# Mutating a minibinder against a YdeI/OmpD-associated protein

The starting design was a 64-residue minibinder against an Actinomycetes bacteriocin-protection protein of the YdeI/OmpD-associated family. All structures, and all effects of mutations on binding, were computed rather than measured.

Target sequence: MTEPEILVVADAAAWRAWLDEHEHEPDGVWLLLAKKGVTEPTSLSYAQALDEALCSGWIDGQSKSIDERTYRQRFTPRRARSMWSARNVGHIARLAEEGRLRPRGLAEVERARGDGRWDRAYAGSATIETPADLRAALDAHPPAAEVFAGLNAQGRYAVLHRVVTAATDKTRAARIARLVAALQRGEAP

Starting binder: RDGARYAVSFAGDELSIFRIPPGDDPDQDDPEWPSDLTPVETLPLGDDDDSDDAMFAAILRYFR

The predicted pose of the binder on its target:
């Protein structure tokens, strides 16, 4: 079992300064964040940390509670295939208006615009919709459509997320076919 | 399914599945949720067919 080292900075300004020095490094960090209402040992909130990370072309990952006051949050540099959420697209628009984007953050935005990932930014669970190609595939296979309709909202979100974040049309079509096949069988052992 | 509810969380290159405690109504947009929970299953999100098969099998197992 490996316990990762946790980066502790006092506040958002200290986190910004850390990113100014380390944003080009290939590895990420586990960052200590304050739970609601906490100011010690850090006042750094998730919203503040995410804003600064996005400005450097970094993104959040998994989190894990430490105690009642704090949790650790993974932040890593974006990879070439990192998908963009609609929420983070919106954050970038605000941060750009505020003049806060660093060259590395702008470069990641430009790359995502250039390869279509920006236009494919995924919706959150409350707003995600079944795309037309998946709808057509389900309509062509009524037993699969019935199983899909029987999934709860979280199950539907998971499969939709996987389809809409496919990097290529070929991968997307293959995922749709595999999903329909799995639904027709009901479940796998 | 029978009496248990589950949620998914996408982070990094992984999907995690959590059992929702009875009576909870989690906010999926809250970054602190599910930090207090241990996932019942964590799956890599690769670009290969095996990753897709494992994910879809898990979805059918937990979310029907």
């Amino acid at each position: 079992m490996t316990e990762p080292e946790i980066l502790v900075v006092a506040d958002a300004a200290a986190w910004r300064a850390w990113l100014d020095e380390h944003e080009h490094e290939p590895d990420g960090v586990w960052l200590l964040l304050a739970k609601k209402g906490v100011t010690e040992p850090t006042s750094l909130s998730y919203a503040q940390a995410l804003d600064e990370a996005l400005c450097s072309g970094w993104i959040d990952g998994q989190s894990k509670s430490i105690d009642e006051r704090t949790y650790r949050q993974r932040f890593t540099p974006r990879r070439a295939r990192s998908m963009w959420s609609a929420r983070n697209v919106g954050h970038i628009a605000r941060l750009a208006e505020e003049g806060r984007l660093r060259p590395r953050g702008l470069a990641e935005v430009e790359r995502a615009r250039g390869d279509g990932r920006w236009d494919r930014a995924y919706a959150g669970s409350a707003t995600i919709e079944t795309p037309a190609d998946l709808r057509a595939a389900l309509d062509a296979h009524p037993p699969a459509a019935e199983v899909f309709a029987g999934l709860n909202a979280q199950g539907r979100y998971a499969v939709l997320h996987r389809v809409v974040t496919a990097a290529t049309d070929k991968t997307r079509a293959a995922r749709i076919a595999r999903l329909v096949a799995a639904l027709q069988r009901g479940e796998a052992p | 399914r029978d009496g248990a509810r589950y949620a998914v969380s996408f982070a990094g290159d992984e999907l995690s599945i959590f059992r929702i405690p009875p009576g909870d109504d989690p906010d999926q947009d809250d970054p602190e949720w599910p930090s207090d929970l241990t996932p019942v299953e964590t799956l890599p999100l690769g670009d290969d067919d095996d990753s897709d098969d494992a994910m879809f099998a898990a979805i059918l197992r937990y979310f029907r």

The binder's helix laid M55, F56 and I59 across a largely nonpolar patch around target A158, V159 and L179. Beside it, binder D47, D49, D52 and D53 met a cluster of target arginines, including R162, R175 and R178. The binder's first strand placed V8 and F10 against target Y157 and A158, while a long loop reached the target strand around S65. Below, residues belong to the binder unless identified as the target's.

## Candidate 1: S35→I

The loop mutation S35→I was expected to help and was kept. Serine had formed a backbone hydrogen bond with target S65, whereas isoleucine leaned against target K35 and Y71, and E32 gained a hydrogen bond to that tyrosine. A branched hydrocarbon probably suited the aromatic ring and the lysine's aliphatic stem.

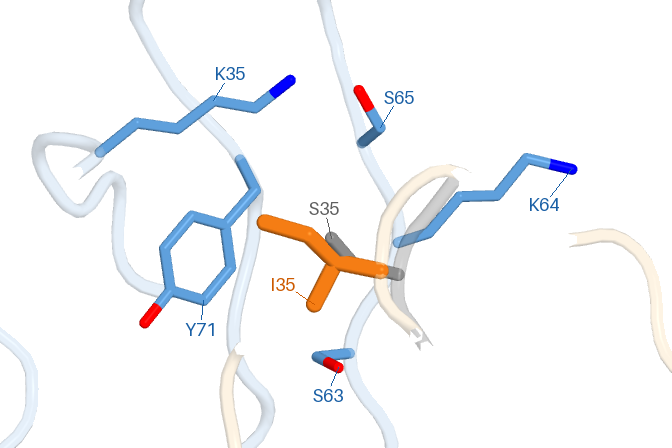
S35→I beside target K35, S65 and Y71, with the old side chain gray, the new one orange and target residues blue. In every panel, a dashed line is a polar contact in that particular model; only those that persist from model to model count as bonds in the text.

## Candidate 2: E14→D and F63→V

Together, E14→D and F63→V were predicted to hurt. The shorter acid lost its hydrogen bond to target Q62. Valine still touched target G155 but gave up the phenylalanine's contacts with target N152 and Q154. Either shortening could have been responsible.

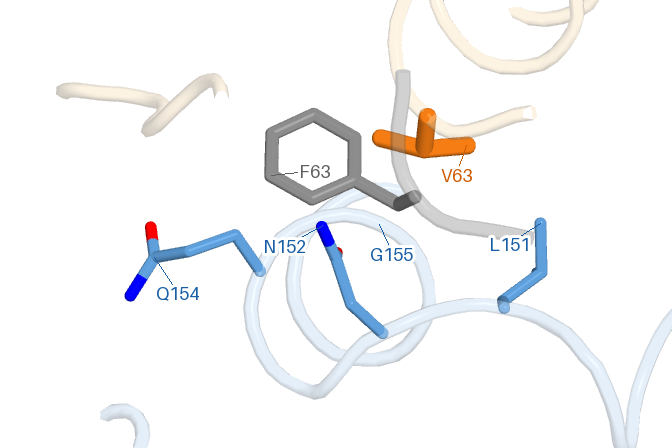
F63→V near target N152, Q154 and G155.

## Candidate 3: G46→Q

G46→Q made no appreciable predicted difference, so glycine stayed. Both residues bonded to target R162 through the loop backbone, and the added side chain found no partner.

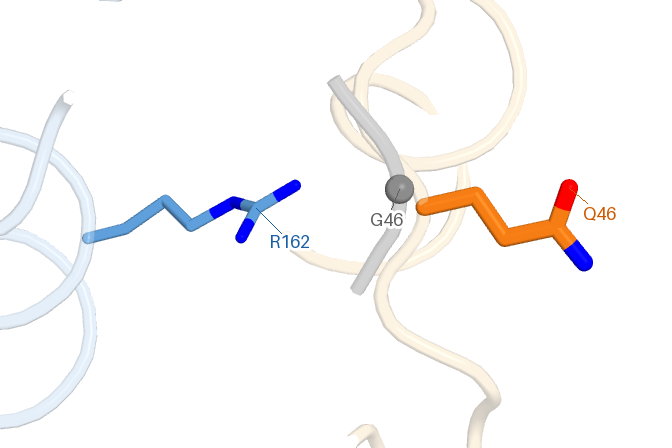
G46→Q beside target R162.

## Candidate 4: M55→F

In the helix, M55→F was expected to help, and it joined the best design so far. Like methionine, phenylalanine rested on target A158 and R162. Its flat ring may have covered the alanine and the arginine's stem more fully.

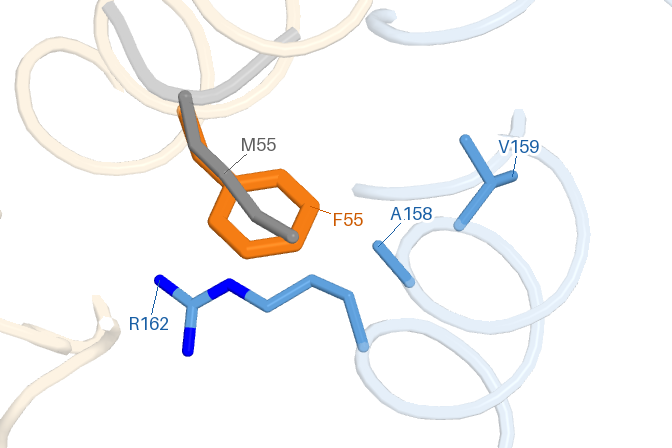
M55→F with target A158, V159 and R162.

## Candidate 5: Q28→L and D49→P

Pairing Q28→L with D49→P was predicted to help, and both were carried forward. Leucine stayed against target Q154 without glutamine's hydrogen bond. Proline replaced a salt bridge to target R178 with a backbone hydrogen bond, and S51 gained a bond to target R162. Proline may have steadied the start of the helix, but neither mutation was tested alone.

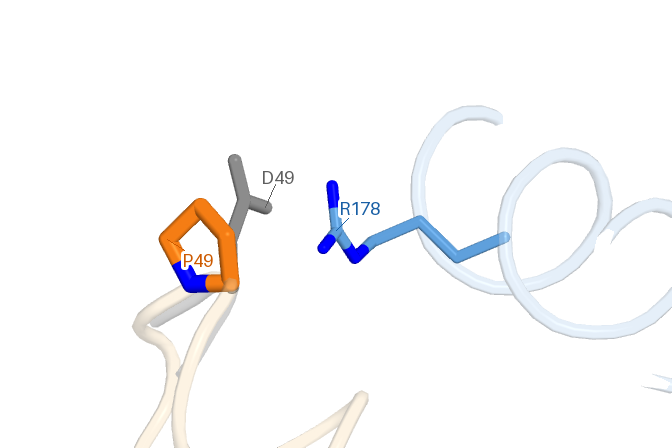
D49→P beside target R178.

## Candidate 6: I59→E

I59→E was expected to hurt. Isoleucine had sat against target L151, G155 and A158; glutamate touched target G155 and V159. Placing a carboxylate on this nonpolar patch probably stripped away its water without offering a compensating charge.

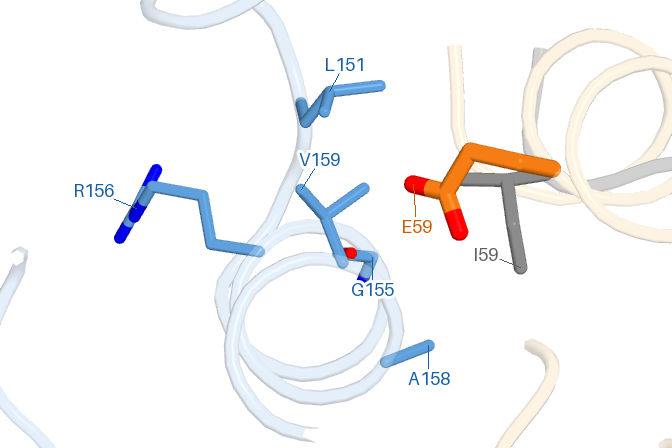
I59→E among target L151, G155, A158 and V159.

## Candidate 7: A7→S and D47→Y

The combination of A7→S and D47→Y was predicted to hurt. Serine added a hydrogen bond to target Q154, but tyrosine only grazed target T171 and R175, sacrificing the aspartate's salt bridge to the latter. That lost charge pair was a plausible cause, though it was not isolated.

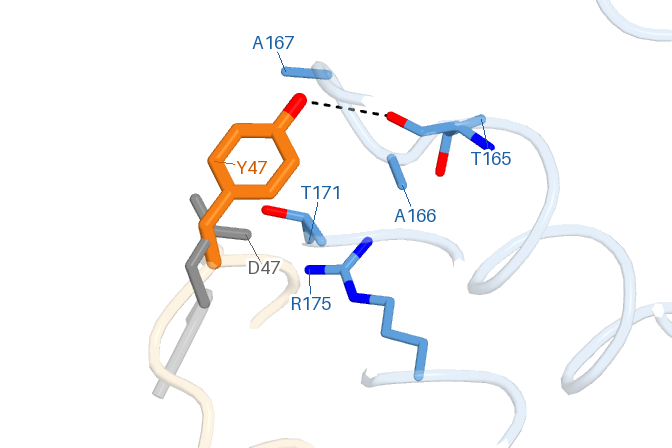
D47→Y near target T171 and R175.

## Candidate 8: D53→N

Predicted binding held about level with D53→N, which was not kept. The neutral amide lost the salt bridge to target R178, but D52 picked up that arginine, perhaps compensating.

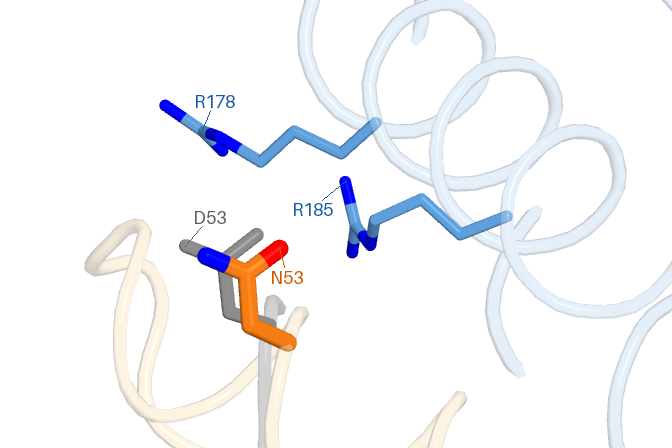
D53→N with target R178 and R185.

## Candidate 9: L60→N and F63→W

L60→N with F63→W was expected to hurt. Asparagine largely abandoned leucine's packing against target A182 and E187. Tryptophan still hydrogen-bonded to target N152, but their backbones no longer paired. Either added polarity or added bulk could have unsettled this end of the helix.

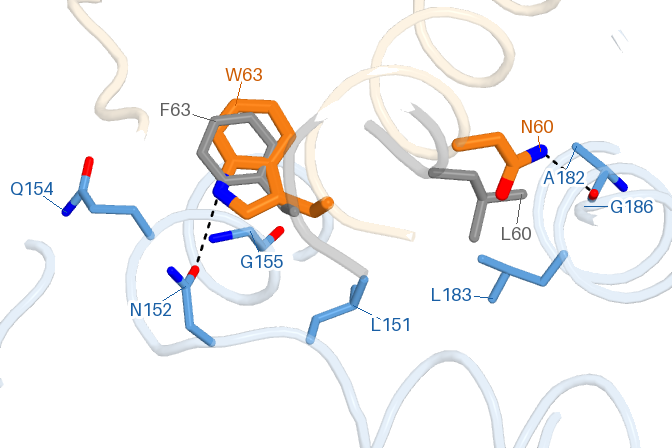
F63→W and L60→N near target N152, Q154, A182 and G186.

## Candidate 10: P31→I and P49→W

Replacing two prolines, through P31→I and P49→W, was predicted to hurt. Isoleucine retained contact with target Y46 but not R87, and tryptophan lay against target R178 without the backbone hydrogen bond. The prolines may have been holding useful backbone shapes.

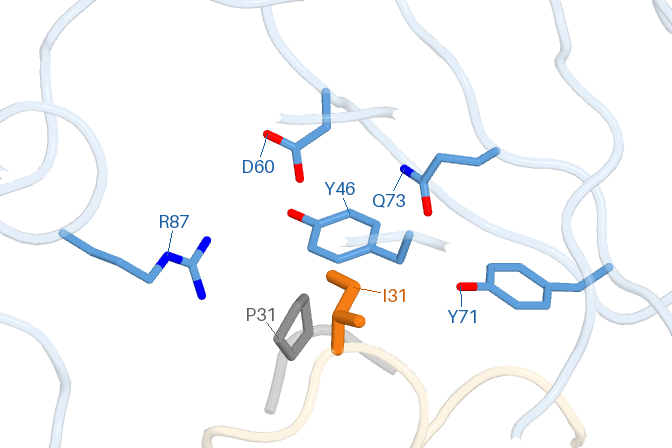
P31→I near target Y46 and R87.

## Candidate 11: L45→Y and D53→S

L45→Y and D53→S came out roughly neutral in the prediction, and neither was adopted. Tyrosine added hydrogen bonds to target H161 and the backbone of target R162. Serine left the interface, and D52 again took over the salt bridge to target R178. Gains and losses may have cancelled.

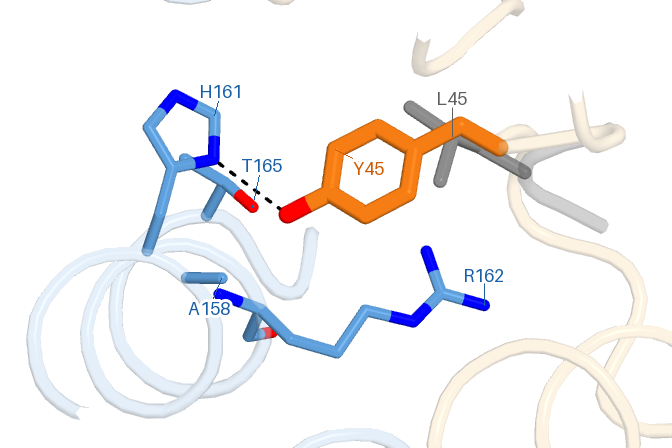
L45→Y beside target H161 and R162.

## Candidate 12: V8→K and L60→N

V8→K combined with L60→N was expected to hurt badly. Lysine kept valine's contacts and added a hydrogen bond to target Q154, while asparagine made no lasting contact. F10 also came away from target Y157, and I59 from target A158. A charge beside the nonpolar patch may have compounded the loss of leucine.

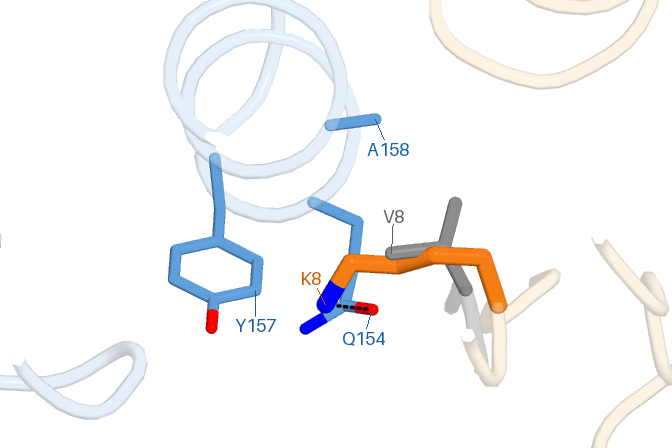
V8→K against target Q154, Y157 and A158.

## Candidate 13: S51→D

S51→D left expected binding essentially unchanged and was not retained. The hydrogen bond to target R162 disappeared and no salt bridge replaced it, suggesting that this helix position contributed little.

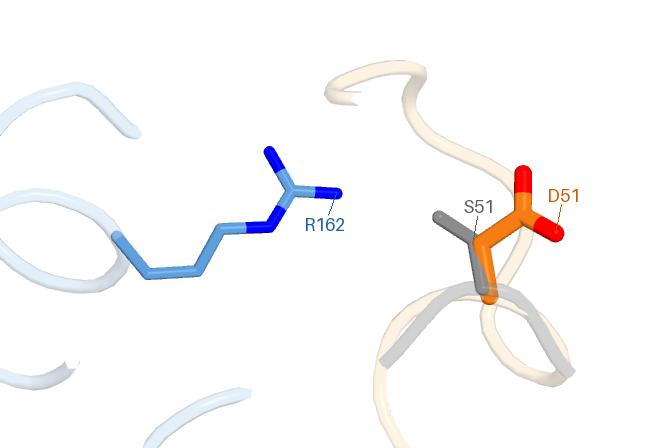
S51→D near target R162.

## Candidate 14: D30→M

In the long loop, D30→M was predicted to hurt. Aspartate had lacked a stable target partner, and methionine reached target R87. However, L28 parted from target Q154 and E32 lost its hydrogen bond to target Y71, so the new contact may have disturbed the rest of the loop.

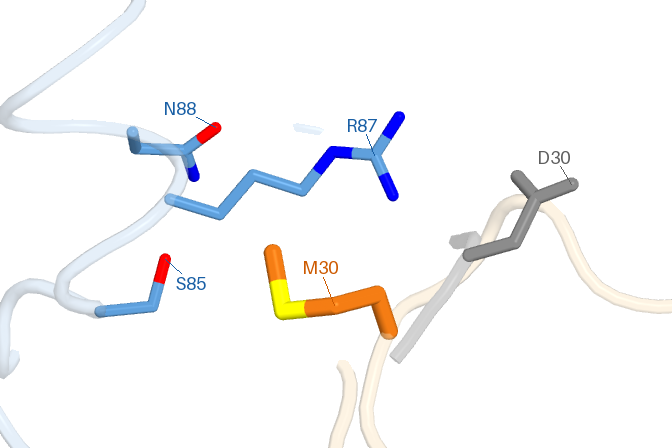
D30→M near target S85, R87 and N88, with the old binder superimposed on the new pose.

## Candidate 15: V8→P and I59→V

V8→P together with I59→V was expected to help, and both entered the best design so far. Proline gave up a backbone hydrogen bond to target Q154 but nestled against target Q154, Y157 and A158. Valine kept position 59 nonpolar, touching target L151 and V159. L28 and D29 also gained contacts around target S125, so some benefit may have arisen away from either mutation.

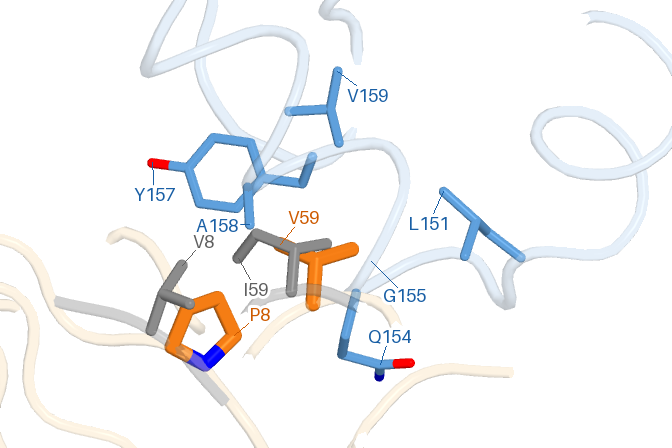
I59→V and V8→P with target L151, Q154, Y157, A158 and V159.

## Candidate 16: A11→E

The strand mutation A11→E was predicted to hurt. Glutamate settled against target Q62, which alanine had only brushed, while hydrogen bonds from G46 to target R175 and from S51 to target R162 vanished. The local contacts did not explain the result.

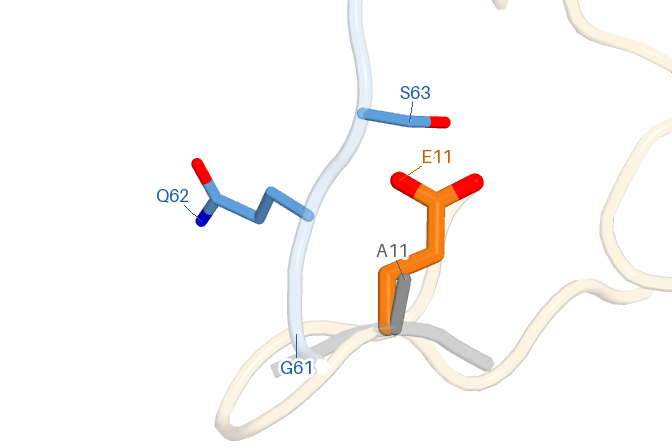
A11→E beside target G61, Q62 and S63.

## Candidate 17: D52→E and V59→A

D52→E and V59→A were jointly expected to hurt. Glutamate preserved the salt bridges to target R162 and R175, whereas alanine scarcely reached target L151 and V159. An underfilled patch at position 59 seemed the likelier cause, though the longer acid could not be excluded.

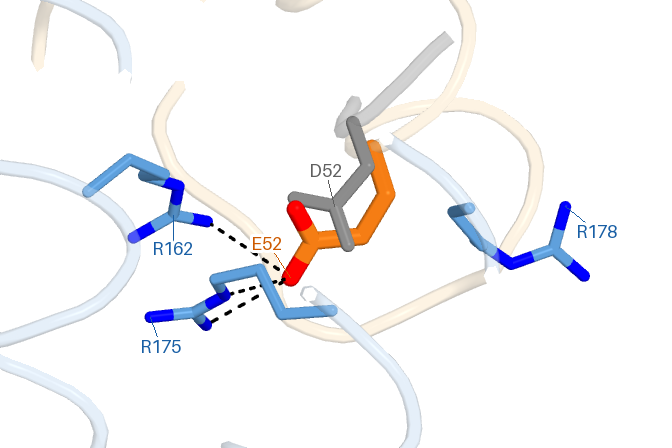
D52→E among target R162, R175 and R178.

## The final design and what the target wants

The best design overall was candidate 15, carrying V8→P, Q28→L, S35→I, D49→P, M55→F and I59→V. It was predicted to bind far better than the starting design, and its interface was modelled with confidence.

Final binder: RDGARYAPSFAGDELSIFRIPPGDDPDLDDPEWPIDLTPVETLPLGDDPDSDDAFFAAVLRYFR

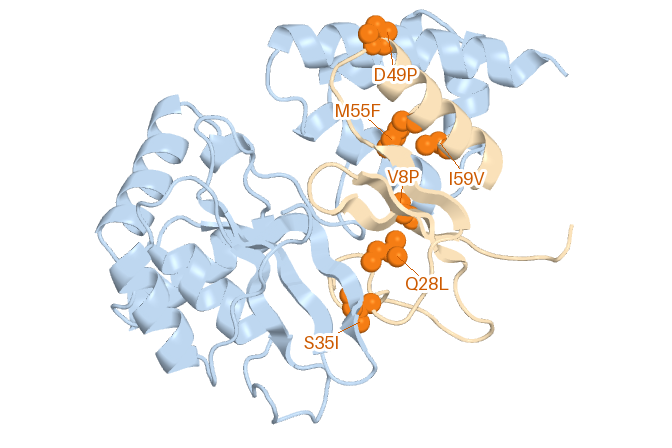
The final complex, with the target pale blue, the binder pale orange and side chains that differ from the start as orange spheres.

The predictions favored a nonpolar face over the target surface running from L151 through A158 to L179. F55, F56 and V59 supplied it from the helix, flanked by P8 and F10 on the strand and by F63, whose backbone paired with target N152. Phenylalanine at 55 and, near target Y71, isoleucine at 35 each helped alone; P8, L28, P49 and V59 were supported only in pairs. Acidic side chains at 47 and 52 complemented target R175, with D52 also holding target R162, while positions 46, 51 and 53 tolerated the substitutions tried.

The predictions argued against glutamate at 59 or 11 and methionine at 30. Less certainly, since these came in pairs, they disfavored alanine at 59, lysine at 8, asparagine at 60, and replacing P31, D47, P49 or F63. Well-fitted nonpolar side chains bordered by acids generally fared best, and extra hydrogen bonds did not reliably improve predicted binding.